# Side-chain substitutions at a nanobody–toxin interface

A lysine projects from a helix of the target, a toxin from Mycobacteriales, offering both a hydrocarbon stem and a charged tip. In the starting design, a nanobody laid a leucine against it and paired its charge with an aspartate. All structures and binding outcomes described here were computational estimates, and none was measured.

Target sequence: MTVSRYTVNITSTARKELAKIVRANAQLGKQLGSAIDALADNPRPHGCKKLQSVEGYRIRVREYRVLYTVSDAAITVQVFRVSKRGAAY

Starting nanobody: EVQLVESGGGLVQPGGSLRLSCAASGFTFNYLLMSWVRQAPGKGLEWVATIISVVDYADYVDSVKGRFTISRDNAKKSLYLQMNSLRAEDTAVYYCAKGTLTRSGLTIAYRGQGTLVTVSS

Computed backbone of the complex, before any changes:
Amino acid sequence: MTVSRYTVNITSTARKELAKIVRANAQLGKQLGSAIDALADNPRPHGCKKLQSVEGYRIRVREYRVLYTVSDAAITVQVFRVSKRGAAY
Amino acid sequence: EVQLVESGGGLVQPGGSLRLSCAASGFTFNYLLMSWVRQAPGKGLEWVATIISVVDYADYVDSVKGRFTISRDNAKKSLYLQMNSLRAEDTAVYYCAKGTLTRSGLTIAYRGQGTLVTVSS
């Protein structure tokens, strides 16, 4: 097993978005949190897609997308949005 | 690699209290989801509580609501479970874990041996 795990950071915007989701639907919030935590072990999981208009990737959880960047050099993931389908990015 | 070490278990009478601690070692104590799970003698693993660190939210199995409180201290890289009004059915080995039991079964990182809580008259 690789000893390198990515550090997952979450921007203030994404934190606020996640908080609103958790308050409205705790089960969905747990699903989103689990998907975000899993990026530490695999930042490009099955089903991720590269974003076209901005740098980064997205994964989908139900009707939501988690948008993030990956730096392999710094071994970091930064989640910058958690939003419903149809958001710009 | 992160290691999780549970402590604070022991023998306590019904109605008593215990506080469990879970110390994390390593540099990556930044998971959004941390949980306590327990295993009673002869039974499977039961989810007890989850804390979602970035949003100040905790959720509990119904049987412990109002009696148990999960908390987290990121500076100390520690997770806690305050257990009040303990009952015989709370007797179990308690484990802290990364993640949760939510998706489709056991999606947890189990570290160490756990800590035994025995509630007995």

Residues are numbered sequentially along each chain, without an antibody numbering scheme. Each mutant was made from, and compared with, the best design so far, called the template.

## CDR1 and the CDR3 edge

The first mutant combined L33D and R103P. Binder Leu33 had rested against target Lys30, Gly33 and Ser34, with a backbone hydrogen bond to Asp37, while binder Arg103 grazed target Gln31. Predicted affinity stood far below that of the template, and no reliable pose emerged. Burying a carboxylate near target Asp37 may have been costly, although the proline's effect was not isolated.

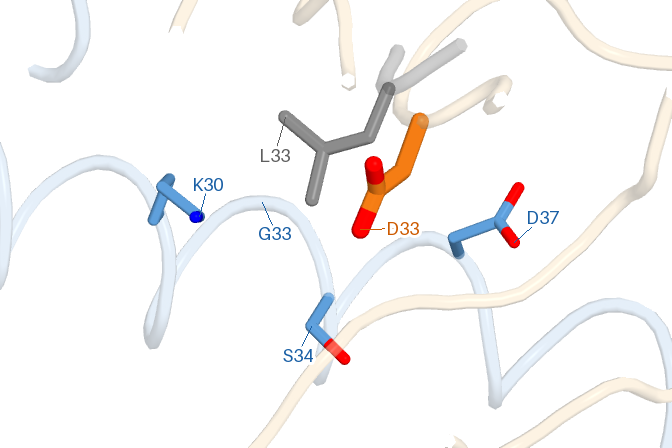
L33D beside target Lys30, Gly33, Ser34 and Asp37, with the old side chain gray, the new one orange and target residues blue. The close-ups each come from a single predicted structure, whose polar contacts are dashed; the discussion ignores those that don't recur across predictions.

N30I and R103F replaced binder Asn30, which hydrogen-bonded to the backbone of target Val8, and the lightly engaged Arg103. Modelled target engagement was reduced. Phe103 lay against target Gln27, but Ile30 only brushed target Tyr6 and Asp37. An isoleucine side chain cannot form hydrogen bonds, which may explain part of the decline.

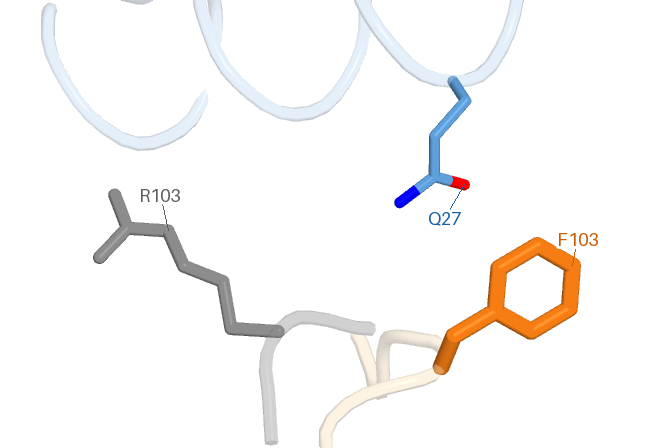
R103F beside target Gln27.

## CDR2 and the surroundings of target Lys30

Y57F removed the hydroxyl from a binder ring that sat on target Val22 and Ala26. There was reason to expect stronger binding, and this mutant became the template. Phe57 kept both contacts; elsewhere, binder Thr50 reached target Lys30 and binder Val55 left target Val22. The nonpolar patch probably suited a ring without a polar tip.

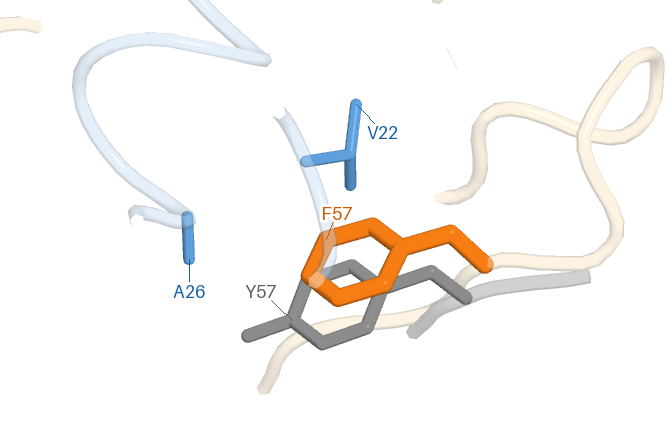
Y57F with target Val22 and Ala26.

L101I altered a CDR3 leucine that had only skimmed target Gln27 and Lys30. Predicted affinity stood about level with that of the template, which was retained. Ile101 made a backbone hydrogen bond with target Lys30, but exchanging similar side chains at a marginal contact apparently mattered little.

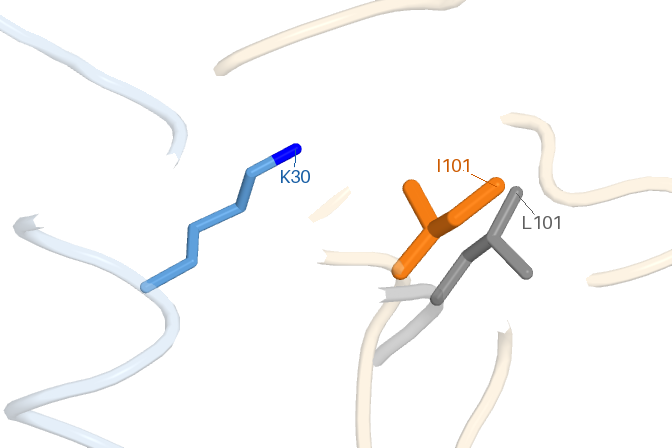
L101I next to target Lys30.

F57I and D59Y changed the CDR2 ring on target Val22 and Ala26, together with the aspartate salt-bridged to target Lys30. Computed engagement fell relative to the template. Ile57 touched target Val22 and Arg23, while Tyr59 hydrogen-bonded to the target's Val22 backbone and leaned on Ala26 and Lys30. These contacts seemingly failed to repay the lost salt bridge and the lost packing of binder Thr50 and Ile52 on target Lys30, and of binder Val55 on target Leu18.

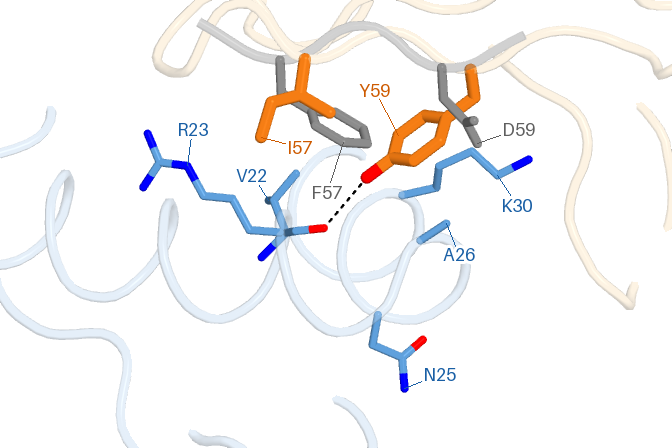
D59Y and F57I with target Val22, Arg23, Ala26 and Lys30.

V54L enlarged a CDR2 valine lying against target Arg15, and F57Y restored the hydroxyl over target Val22 and Ala26. Binding was expected to be weaker. Both residues kept their partners and Leu54 added a backbone hydrogen bond to target Arg15, but binder Tyr31 and Leu32 lost packing on target Arg5 and Asp37, respectively. Reversing Y57F plausibly contributed; the leucine's own effect remained unknown.

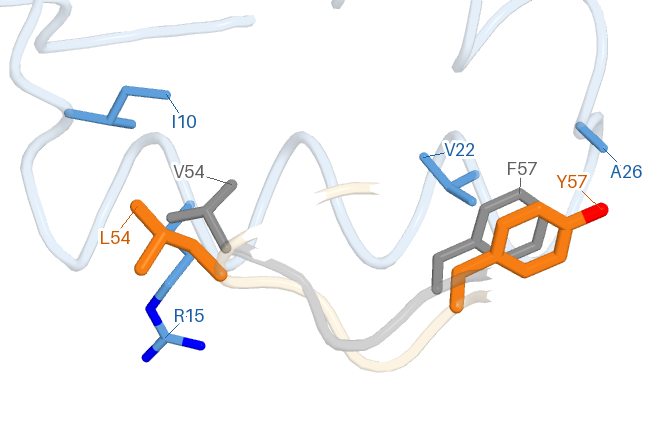
F57Y and V54L with target Ile10, Arg15, Val22 and Ala26.

## The CDR1 leucines and neighbouring helix contacts

L33Y alone put an aromatic ring in place of the binder leucine on target Lys30, Gly33 and Ser34. Predicted affinity fell far below that of the template, and the mutant could not be placed with confidence. Glycine leaves a shallow hollow on a helix, and this one probably fitted leucine much better than a bulky, rigid ring.

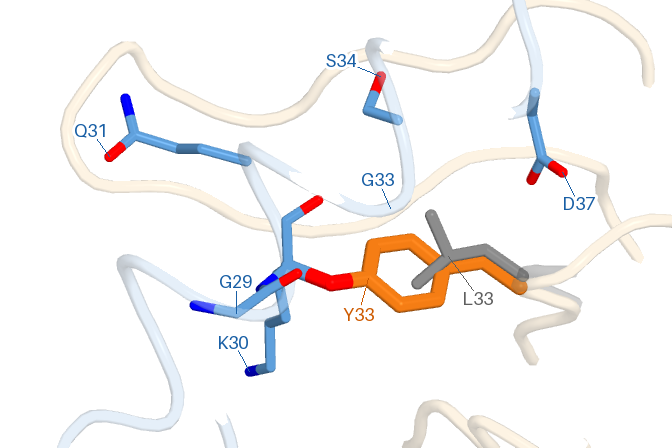
L33Y against target Lys30, Gly33, Ser34 and Asp37.

L32W and V55M enlarged two aliphatic residues. Binder Leu32 had contacted target Ile10, Ile36 and Asp37, and binder Val55 had contacted target Arg15, Leu18 and Ala19; they also made backbone hydrogen bonds to Asp37 and Arg23, respectively. Modelled engagement was greatly reduced, with no dependable complex. Crowding at either site was a possible cause.

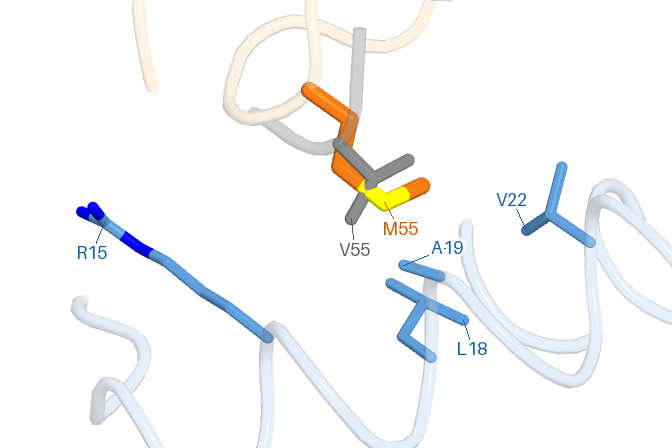
V55M with target Arg15, Leu18, Ala19 and Val22.

I52T and F57L shrank two CDR2 side chains, the first of which had touched target Val22 and Lys30, and the second Val22 and Ala26. There was reason to expect much weaker binding. No trustworthy pose was available, but both substitutions would presumably have thinned the nonpolar cover over target Val22.

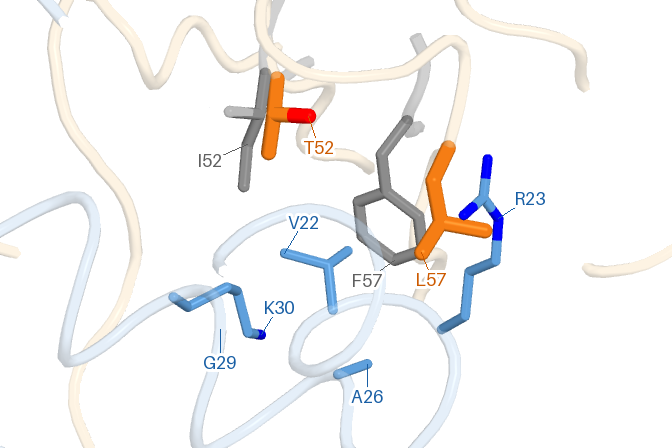
F57L and I52T with target Val22, Ala26, Gly29 and Lys30.

L32R, D59M and T100D replaced the leucine on target Ile10, Ile36 and Asp37, the aspartate paired with target Lys30, and a CDR3 threonine touching that lysine. Predicted affinity stood far below the template's, and the binding geometry was unresolved. A charge among the target isoleucines and a missing salt bridge were both plausible liabilities.

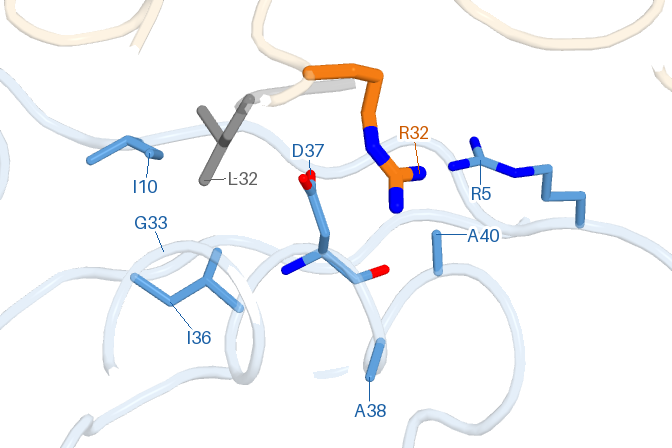
L32R near target Ile10, Ile36 and Asp37.

L33F, D56Q and T100S altered the leucine over target Gly33, a CDR2 aspartate that scarcely reached target Arg23, and the threonine on target Lys30. Computed engagement dropped sharply, leaving no credible pose. The resemblance to L33Y pointed to the ring at binder position 33, without clearing the other substitutions.

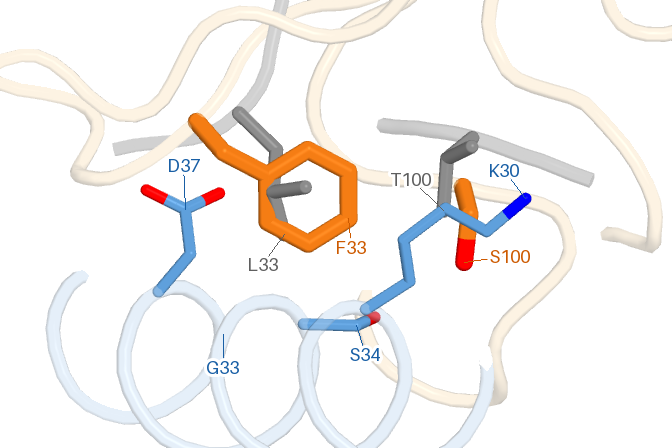
L33F and T100S with target Lys30, Gly33, Ser34 and Asp37.

L33R and R103Q changed the same leucine and the CDR3 arginine, which in this template grazed target Gln27. Binding was expected to be far weaker, and no convincing complex was found. A long, positive side chain beside target Lys30 probably suited the shallow site poorly.

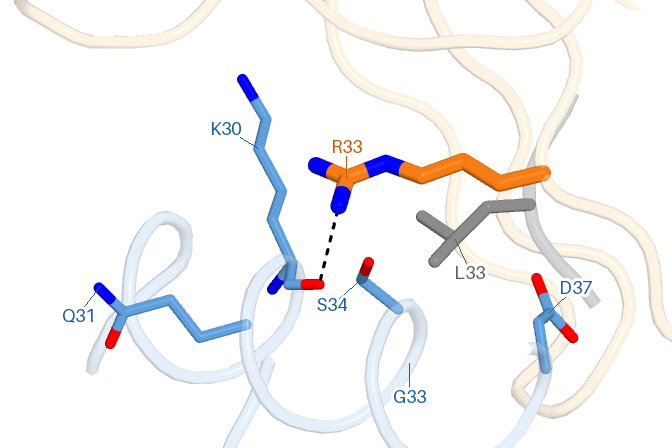
L33R with target Lys30, Gly33, Ser34 and Asp37.

## The strand edge and the charged helix face

N30Y replaced binder Asn30, here hydrogen-bonded to target Arg5. Predicted affinity was roughly level with that of the template, which stayed in place. Tyr30 settled against Thr7 on the target's strand, apparently trading a polar contact for packing of similar value.

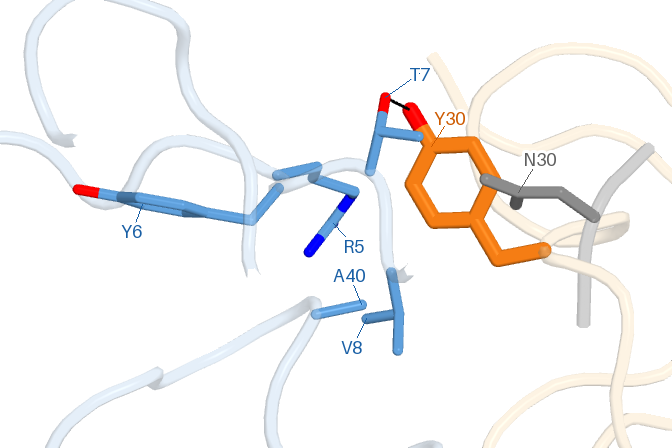
N30Y beside target Arg5, Tyr6, Thr7 and Val8.

T50D and R103P replaced the CDR2 threonine on target Lys30 and the arginine skimming target Gln27. Modelled engagement improved, and both substitutions entered the template. Asp50 packed against target Lys30 and formed a salt bridge with it, while Pro103 remained peripheral. Binder Phe57, Asp59 and Leu106 also gained packing on the lysine, although binder Thr100 left it and Leu33 left target Gly33. The added charge pair was the likelier cause, but T50D was not tested alone.

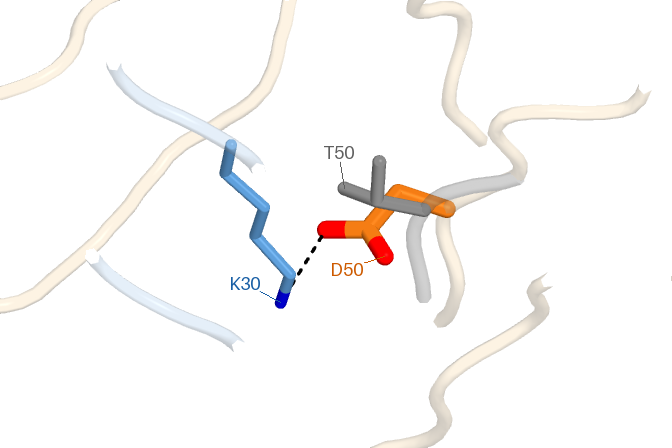
T50D beside target Lys30.

N30L, L32F and D59K changed binder residues that had, respectively, hydrogen-bonded to the backbone of target Val8, rested on Ile36 and paired with Lys30. Predicted affinity stood far below that of the template, with no reliable pose. Lys59 could have repelled the target lysine, and Phe32 could have crowded the helix.

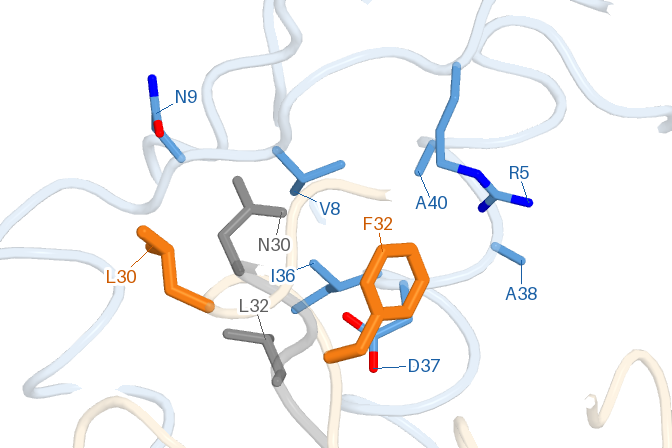
L32F and N30L with target Arg5, Val8, Ile36 and Asp37.

T100Y, L101V and P103R reworked a loosely engaged stretch of CDR3: Thr100 had grazed target Lys30, Leu101 had no steady partner, and Pro103 had brushed target Gln27. Computed engagement improved, and the mutant became the template. Tyr100 lay across target Ser34, Asp37 and Ala38 and hydrogen-bonded to Asp41. Val101 met target Lys30 and made a backbone hydrogen bond to Ser34, while Arg103 touched target Arg62 despite their like charges. Binder Lys98 moved its salt bridge from target Asp41 to Asp37; binder Leu33 and Leu106 lost contact with target Ser34 and Lys30, respectively. Broader coverage of the helix probably explained the gain, though no single substitution could be credited.

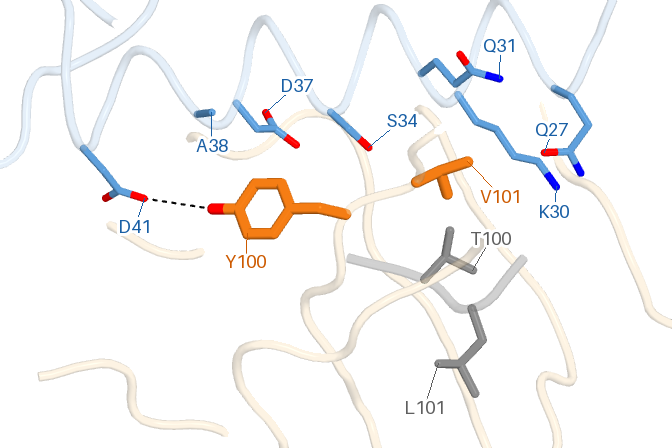
T100Y and L101V with target Lys30, Ser34, Asp37, Ala38 and Asp41.

## The assembled interface

This last mutant was the best overall, with a confidently modelled interface and predicted binding far better than that of the starting nanobody. It carried T50D, Y57F, T100Y and L101V, position 103 having returned to arginine.

Final nanobody: EVQLVESGGGLVQPGGSLRLSCAASGFTFNYLLMSWVRQAPGKGLEWVADIISVVDFADYVDSVKGRFTISRDNAKKSLYLQMNSLRAEDTAVYYCAKGYVTRSGLTIAYRGQGTLVTVSS

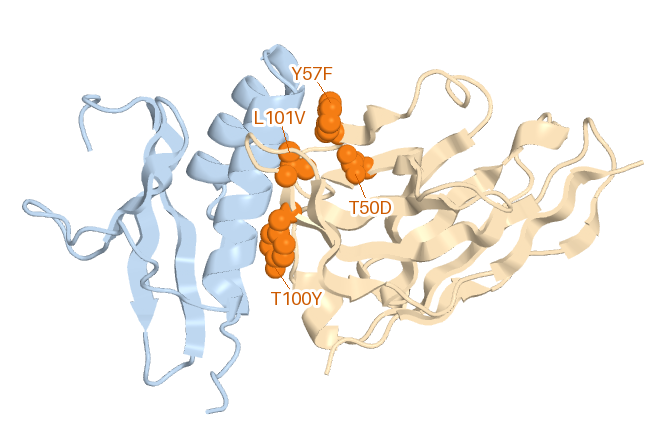
The final complex, with the target pale blue, the binder pale orange and side chains differing from the start as orange spheres.

The predictions favored a binder that surrounded target Lys30, with Asp50 and Asp59 meeting its charge and Leu33, Ile52, Phe57 and Val101 packed around it. They preferred phenylalanine at binder position 57 for target Val22 and Ala26, and the best design kept small valines at 54 and 55 against target Arg15. Along the target's acidic stretch at Asp37 and Asp41, they favored a CDR3 bearing Lys98 and Tyr100, with binder Leu32 and Leu33 holding backbone hydrogen bonds to Asp37. Binder positions 30 and 103 appeared more permissive. The predictions argued against aromatic or charged residues at binder positions 32 and 33, shrinking positions 52 and 57, and removing the acid at 59, although of these changes only L33Y was examined alone.